Substitutions in an antibody Fv against a DUF3870 protein

The target is a DUF3870 domain-containing protein from Bacillota: MIDNIADEIIVTGYAKLPSNITARKLYEVIAVALLVKTQTGEIIEADCTLSTNLAKKFTNDMLKGKCLSDIDDIEYTIDTAYFGSAKKAIKTAVQNCKKRFDSLMDDED

Starting Fv, numbered sequentially along each chain: VH: QVQLVQSGAEVKKPGSSVKVSCKASGGTLRNYYISWVRQAPGQGLEYLGWIEARYNTEKYNEKFKGRVTITADKSTSTAYMELSSLRSEDTAVYYCARHKSTSSSSPPDSDYWGQGTMVTVSS VL: DVVMTQSPLSLPVTLGQPASISCRSSQSLLTSDGDNNLYWFQQRPGQSPRRLIYKGSNRDSGVPDRFSGSGSGTDFTLKISRVEAEDVGVYYCMQSIRGLGTFGQGTKLEIK

Co-folded model of the target and the binder:
């Protein structure tokens, strides 16, 4: 990082999908990728590894413009807008994005 | 032990501003949120907003948006709340509190509050 | 806006007897993780507020076990199994489902 972190970065977070989400279990893990401003944690763009373009687009629409500092608002948005079996996995993946972002931005003193 | 020590009482005229400080001693603001809550005499508690000190990102109660500014100085472990365009109904004790945002998987840290700062707005 | 309504607003209690304070939210505070974004605070006379209960039912560190929180969704209760003289003060519920707190009106607990 020190001299090489960009003004905007991608952070990723992973979470397990429910075991019964698909008959063939093509995916057991969801990834959420967030493009964030390094200075503030504002989400510029979001994507995920769910199988439909609609789910990917909706994930972006839910999260774009939100701030990782306001994680409670992000979780509320997911709880009230996404009514699929992956809801909890999306929430966990975003929480893991926040954890990774905090780790990268950690000040040493 | 962490202690939050706030600046002293203030008497202000309507239309002016007040800036209340909240200094953490025996601890840090890093990795924490600082919230500001007020209480008018004989009334309940009212949330003003918070700041995450690490990123200097803040959120405000819409009732006060445009009049309240919350800042933090990590080097002095001090948070500030400034309220502008004061009115008589802004007379209250103003509290700061240090906390973490808890996820469902983690218990929160201990809840620490400042002693309160009385701000009196009178003509 | 989430409206928090407490009852009663004034609660005289005999020492050693139980006390119960109700809090109702205009919206459900239950998350998909099974937690409720509901908190209870105590403010003793002349003191700053102190958190007693977080996430609906979890006692904060150092809070006596005579305090318990219960309920889910829109209806919540703070119970004190045996009221002691030090319990005098005002009790507030607070929601934080969208990251900013909204307090109830407060319940003033007094010894008869």
């Amino acid at each position: 990082m020190i001299d090489n972190i960009a003004d905007e970065i991608i952070v990723t977070g992973y979470a397990k999908l429910p075991s019964n989400i698909t008959a063939r279990k093509l995916y057991e893990v969801i990834a959420v990728a967030l493009l964030v401003k390094t200075q503030t944690g504002e989400i510029i763009e979001a994507d995920c590894t769910l199988s439909t373009n609609l789910a990917k687009k909706f994930t972006n629409d839910m999260l774009k413009g939100k701030c990782l500092s306001d994680i409670d608002d992000i979780e509320y948005t997911i709880d009230t807008a996404y009514f699929g079996s992956a809801k909890k996995a999306i929430k966990t993946a975003v929480q893991n994005c926040k954890k990774r972002f905090d780790s990268l931005m950690d000040d040493e003193d | 032990q962490v202690q939050l020590v706030q600046s002293g009482a203030e008497v202000k005229k309507p239309g002016s501003s007040v800036k209340v400080s909240c200094k953490a001693s025996g601890g840090t603001l890093r990795n924490y949120y600082i919230s500001w809550v007020r209480q008018a005499p004989g009334q309940g508690l009212e949330y003003l907003g918070w700041i995450e000190a690490r990123y200097n990102t803040e959120k405000y109660n819409e009732k006060f948006k445009g009049r309240v500014t919350i800042t933090a100085d990590k080097s002095t472990s001090t948070a500030y709340m400034e309220l502008s365009s004061l009115r008589s109904e802004d007379t209250a004790v103003y509290y700061c509190a240090r906390h973490k945002s808890t996820s469902s998987s983690s218990p929160p840290d201990s809840d620490y509050w400042g002693q309160g700062t009385m701000v009196t707005v009178s003509s | 806006d989430v409206v928090m309504t407490q009852s009663p607003l004034s609660l005289p209690v005999t020492l050693g007897q139980p006390a119960s304070i109700s809090c109702r939210s205009s919206q459900s505070l239950l998350t998909s993780d099974g937690d409720n974004n509901l908190y209870w605070f105590q403010q003793r006379p002349g003191q700053s507020p102190r958190r007693l209960i977080y996430k609906g039912s979890n006692r904060d560190s150092g809070v006596p076990d005579r305090f318990s929180g219960s309920g889910s969704g829109t209806d919540f209760t703070l119970k004190i199994s045996r009221v002691e003289a030090e319990d005098v003060g005002v009790y507030y519920c607070m929601q934080s489902i969208r990251g900013l707190g909204t307090f109830g009106q407060g319940t003033k607990l007094e010894i008869k």

All structures and binding effects here are computed predictions, not measurements.

Round 1 tries VL S96D in CDR-L3, where the serine only grazes target Asp72. Here is what S96D does to this binder: it leaves predicted affinity about unchanged. The new aspartate puts a like charge near Asp72, apparently at little cost. The starting design remains the current lead.

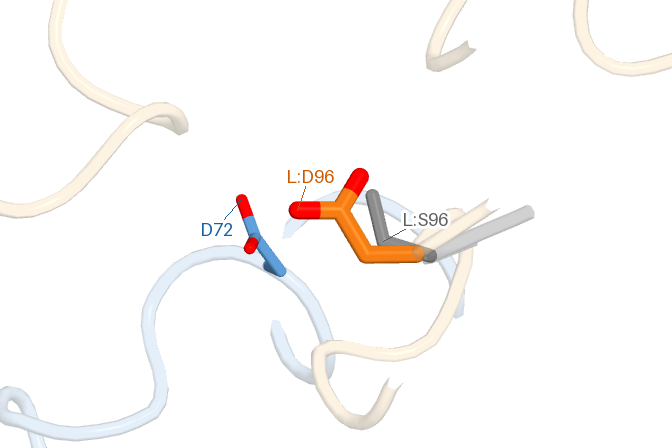
VL S96D beside target Asp72, with the old side chain gray, the new one orange and the target blue. Throughout, dashed lines are the polar contacts of just the one model drawn; some don't hold up in repeat predictions, and the text doesn't count them.

Round 2 tries VL S32R in CDR-L1. The serine hydrogen-bonds to target Asp79 and Lys91 and rests against Lys87. The variant seems, in the model, to bind far less strongly than the current lead. No reliable bound arrangement emerges, perhaps because a long, positive side chain fits poorly beside two lysines.

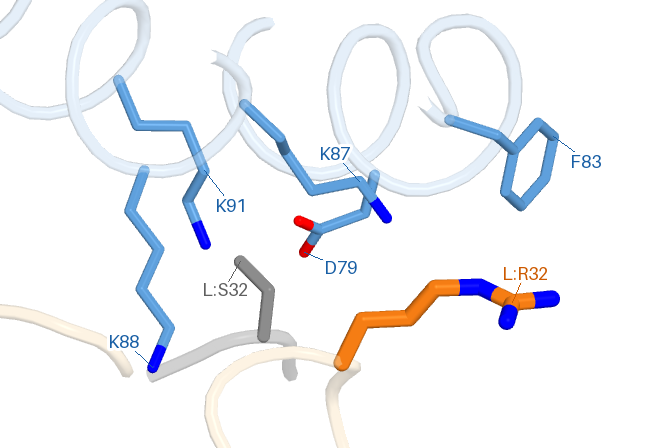
VL S32R with target Asp79, Lys87 and Lys91.

Round 3 tries VH R30Q/VL Q27P. VH Arg30 lies against target Asp107 and hydrogen-bonds to its backbone, while VL Gln27 brushes target Tyr76. The predicted outcome, compared with the current lead, is a wash. Neither new residue holds a steady contact, which suggests that the Asp107 bond is dispensable. The pair is not kept.

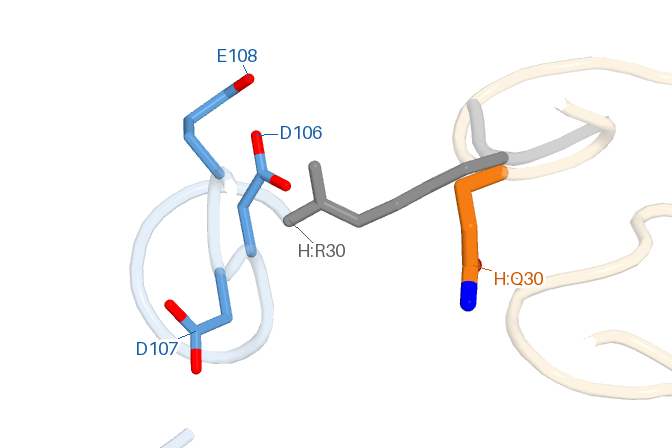
VH R30Q with target Asp106, Asp107 and Glu108.

Round 4 tries VH R30K/N31R in CDR-H1. Arg30 bonds to the backbone of target Asp107, and Asn31 scarcely reaches target Asp106. Swapped into the current lead, the pair boosts predicted binding. VH Lys30 bonds to the backbone of target Glu108, and VH Arg31 forms salt bridges with target Asp106 and Asp109. Extra positive charge probably suits this acidic tail, though neither substitution is tested alone. Both are carried forward.

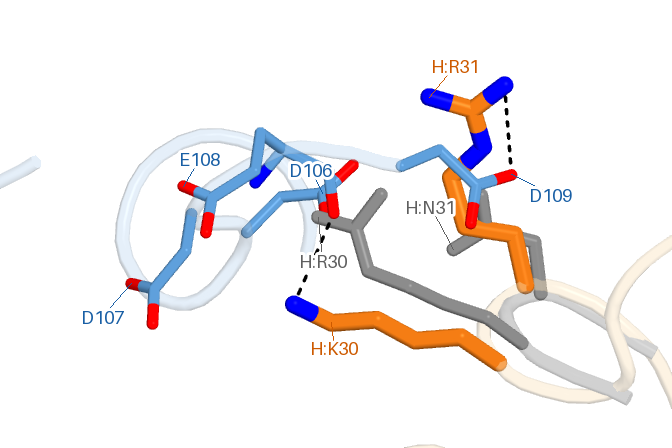
VH R30K/N31R with target Asp106, Asp107, Glu108 and Asp109.

Round 5 tries VH S101D in CDR-H3, where the serine lightly touches target Ile71. Binding is expected to decrease relative to the current lead. The aspartate makes only marginal contact with target Lys98, and VH Glu52 loses its salt bridge to that lysine. The added acid may disturb this pairing without replacing it.

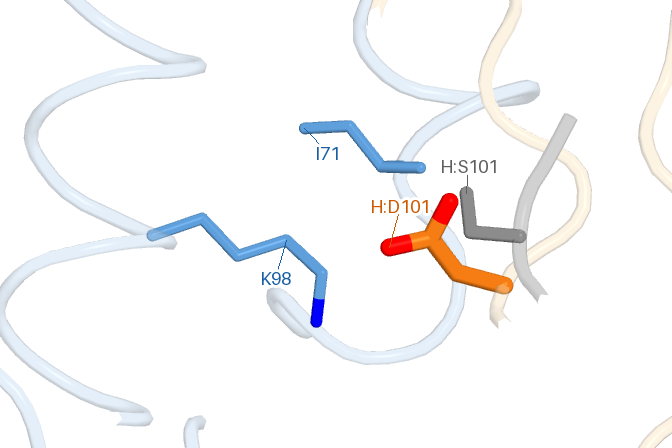
VH S101D with target Ile71 and Lys98.

Round 6 tries VH T28P/Y55F. Thr28 has no lasting target contact, while Tyr55, in CDR-H2, packs against target Phe101 and Met105 and hydrogen-bonds to Asp102. Here the pair lowers predicted binding. VH Pro28 also lacks steady contact. VH Phe55 loses the hydrogen bond and sits against target Gln39, Thr40, Gly41 and Phe101. Nearby, VH Trp50 loses target Ser69 and VH Glu52 loses target Lys98. The missing hydroxyl is a plausible cause, but this round cannot separate the two substitutions.

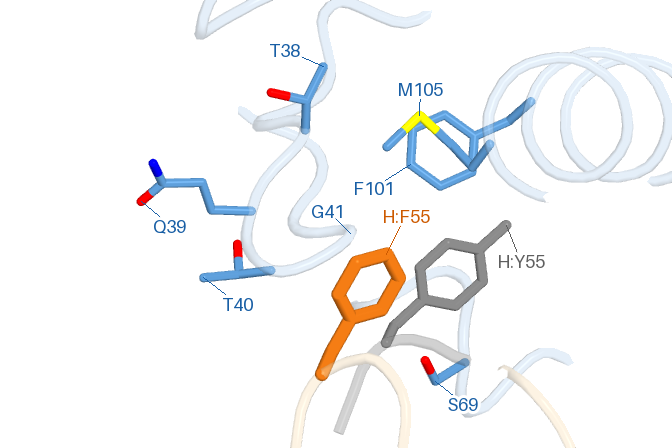
VH Y55F with target Gln39, Thr40, Gly41 and Phe101.

Round 7 tries VH Y33L/VL Q27R. VH Tyr33 leans on target Ser69 and hydrogen-bonds to its backbone, and VL Gln27 skims target Tyr76. What the pair does to this binder is lower its predicted affinity sharply. The complex cannot be modelled with confidence. Leucine could not supply the tyrosine's hydrogen bond, although the arginine may contribute too.

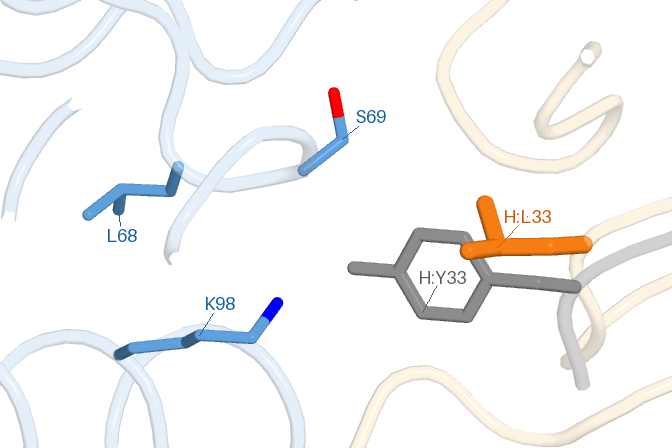
VH Y33L with target Leu68, Ser69 and Lys98.

Round 8 tries VL G99K in CDR-L3, where the glycine just reaches target Asp70 and Asp72. From the prediction, it seems that this variant binds much more weakly than the current lead. Its placement on the target is uncertain, so contacts offer no explanation. Despite the nearby acids, the loop may need glycine's small size or backbone flexibility.

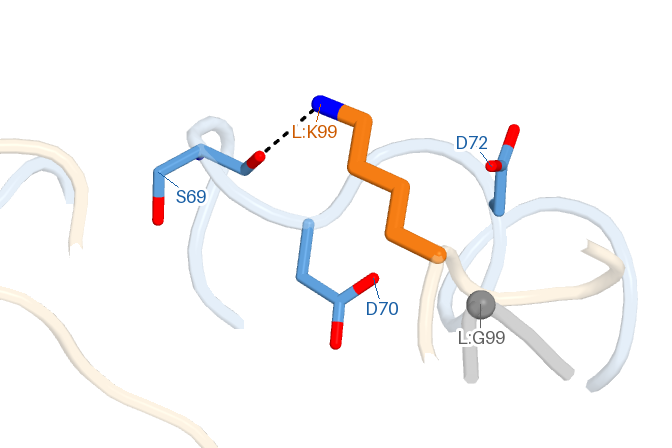
VL G99K with target Ser69, Asp70 and Asp72.

Round 9 tries VH Y55F alone, replacing the tyrosine that touches target Phe101 and Met105 and bonds to Asp102. Against the current lead, the computed binding outcome is a loss. The ring again settles against target Gln39 through Gly41, and VH Trp50 and Glu52 lose the same contacts as in round 6. Removing the hydroxyl is therefore enough, probably because its bond to Asp102 helps position the loop.

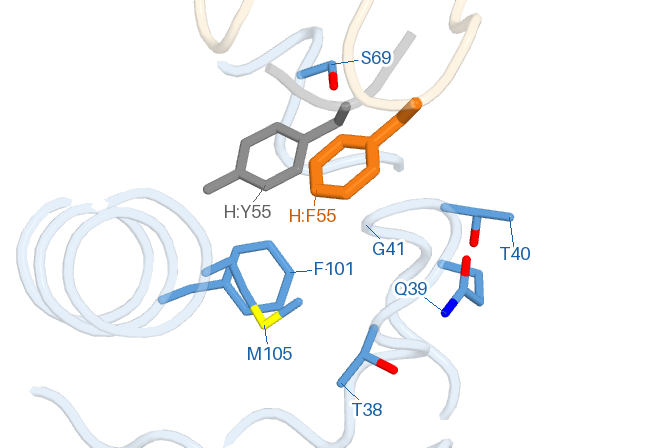
VH Y55F with target Thr40, Ser69, Phe101 and Met105.

Round 10 tries VH E52Y in CDR-H2. The glutamate hydrogen-bonds to target Ser69 and pairs with Lys98, but sits near the like charge of Asp102. Placed in the current lead, E52Y strengthens modelled binding. The tyrosine packs against Ser69 and hydrogen-bonds to Lys98, while VH Tyr55 gains contact with target Leu68 and Ser69. A neutral, polar ring likely relieves repulsion while still engaging the lysine. E52Y is carried forward.

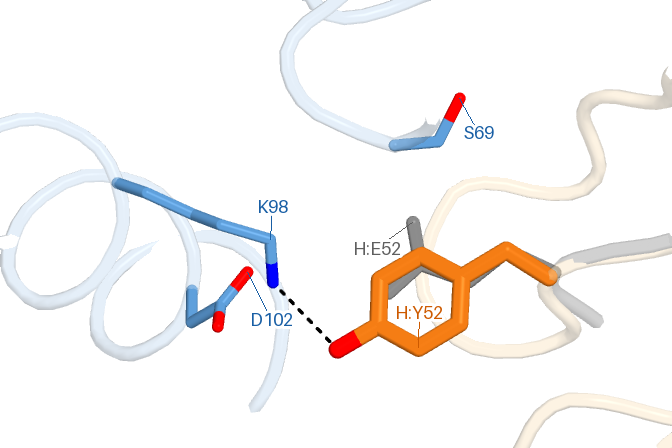
VH E52Y with target Ser69, Lys98 and Asp102.

Round 11 tries VL D33L/R98H. VL Asp33 forms a salt bridge with target Lys91, and VL Arg98 forms one with target Asp73 while lying against Tyr76. Binding is expected to fall far below that of the current lead. The leucine touches target Lys88 and Lys91 and the histidine retains Tyr76, but both salt bridges are gone. Their loss probably explains the drop, in unknown shares.

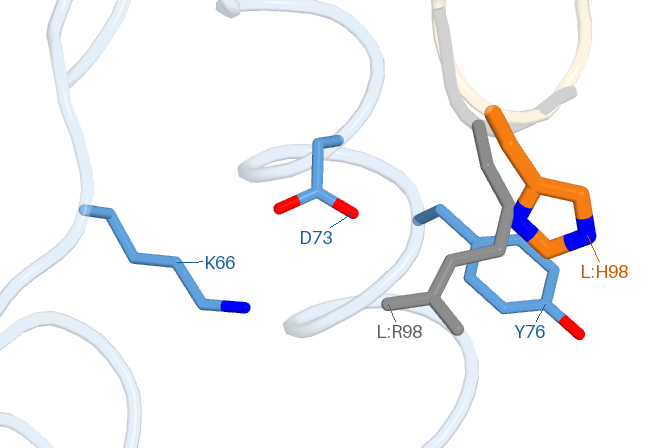
VL R98H with target Lys66, Asp73 and Tyr76.

Round 12 tries VH Y55L. The tyrosine now contacts target Thr40, Leu68, Ser69, Phe101 and Met105 and bonds to Asp102. Here Y55L greatly lowers predicted binding. Leucine keeps only Phe101 and Met105, apparently lacking the reach and polar tip to link the target's loops with its helix.

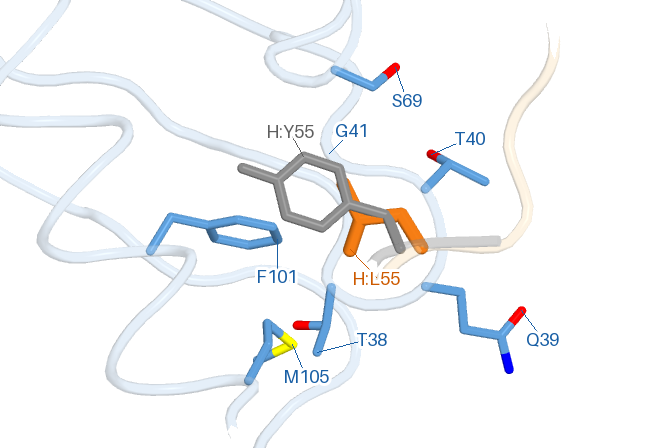
VH Y55L with target Thr40, Ser69, Phe101 and Met105.

Round 13 tries VH R54L/S103Y. Arg54 forms salt bridges with target Asp102 and Asp106, while VH Ser103 has faint contacts with target Ile71, Asp72, Glu75 and Gln95. The effect on this binder is a rise in predicted affinity. VH Leu54 lies along target Asp102, Met105 and Asp106. VH Tyr103 packs against target Asp72 and Glu75 and bonds to Asp72 through its own backbone. VH Thr102 also gains hydrogen bonds to Asp72, and VH Lys30 now pairs with Asp106. Together these contacts seem to outweigh the lost salt bridges, though neither substitution can be credited alone. Both are carried forward.

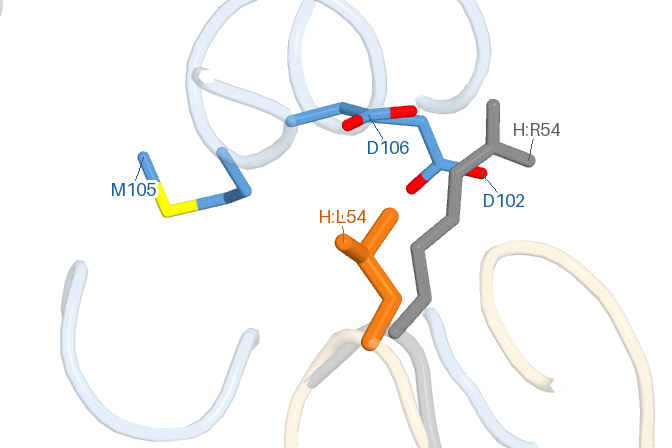
VH R54L with target Asp102, Met105 and Asp106.

Round 14 tries VH Y55N/VL R98Y. VH Tyr55 spans target Thr40, Gly41, Leu68, Ser69, Phe101 and Asp102, and VL Arg98 engages target Asp73 and Tyr76. The modelled variant seems to bind far less strongly than the current lead. The asparagine only hydrogen-bonds to Ser69, and the new tyrosine keeps Tyr76 without the Asp73 salt bridge. VH Trp50 and Thr57 also lose contacts. New packing, including VH Tyr103 against target Tyr76 and Asp79, apparently cannot compensate, and either substitution may be responsible.

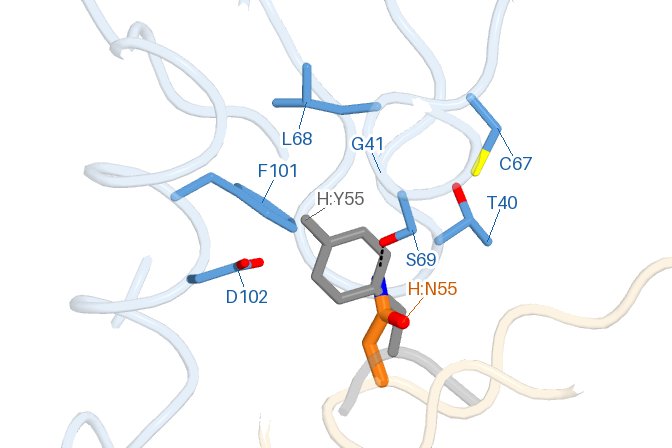
VH Y55N with target Thr40, Ser69, Phe101 and Asp102.

The best design overall comes from round 13, carries VH R30K/N31R/E52Y/R54L/S103Y, and is predicted to bind far better than the start: VH: QVQLVQSGAEVKKPGSSVKVSCKASGGTLKRYYISWVRQAPGQGLEYLGWIYALYNTEKYNEKFKGRVTITADKSTSTAYMELSSLRSEDTAVYYCARHKSTYSSSPPDSDYWGQGTMVTVSS VL: DVVMTQSPLSLPVTLGQPASISCRSSQSLLTSDGDNNLYWFQQRPGQSPRRLIYKGSNRDSGVPDRFSGSGSGTDFTLKISRVEAEDVGVYYCMQSIRGLGTFGQGTKLEIK

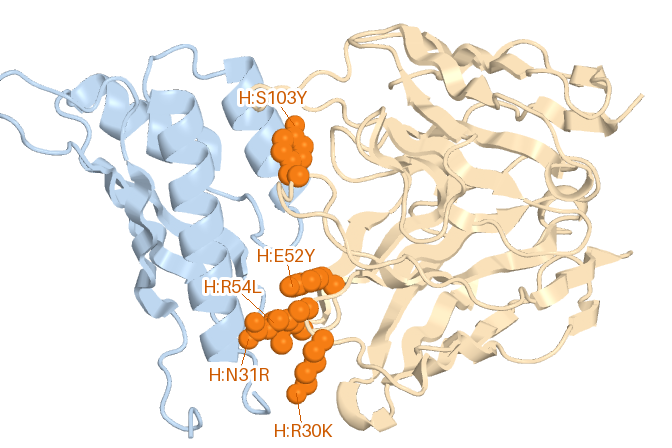
The final complex, with the target pale blue, the binder pale orange and the side chains changed from the start as orange spheres.

For this target, the predictions favor aromatic residues around target Ser69: VH Tyr33, Trp50, Tyr52 and Tyr55. The evidence is clearest for Tyr52 and Tyr55, which both hydrogen-bond to target Asp102 in the final model. They also favor two pairs tested only as units: basic VH Lys30 and Arg31 by the acidic tail, and VH Leu54 and Tyr103 for packing near target Met105 and Asp72, respectively. In VL, they favor a small, polar Ser32, glycine at 99, and charged Asp33 and Arg98 opposite target Lys91 and Asp73. They argue against long basic side chains at VL 32 or 99, acids at VH 52 or 101, giving up both VL salt bridges, and removing the hydroxyl or ring of VH Tyr55.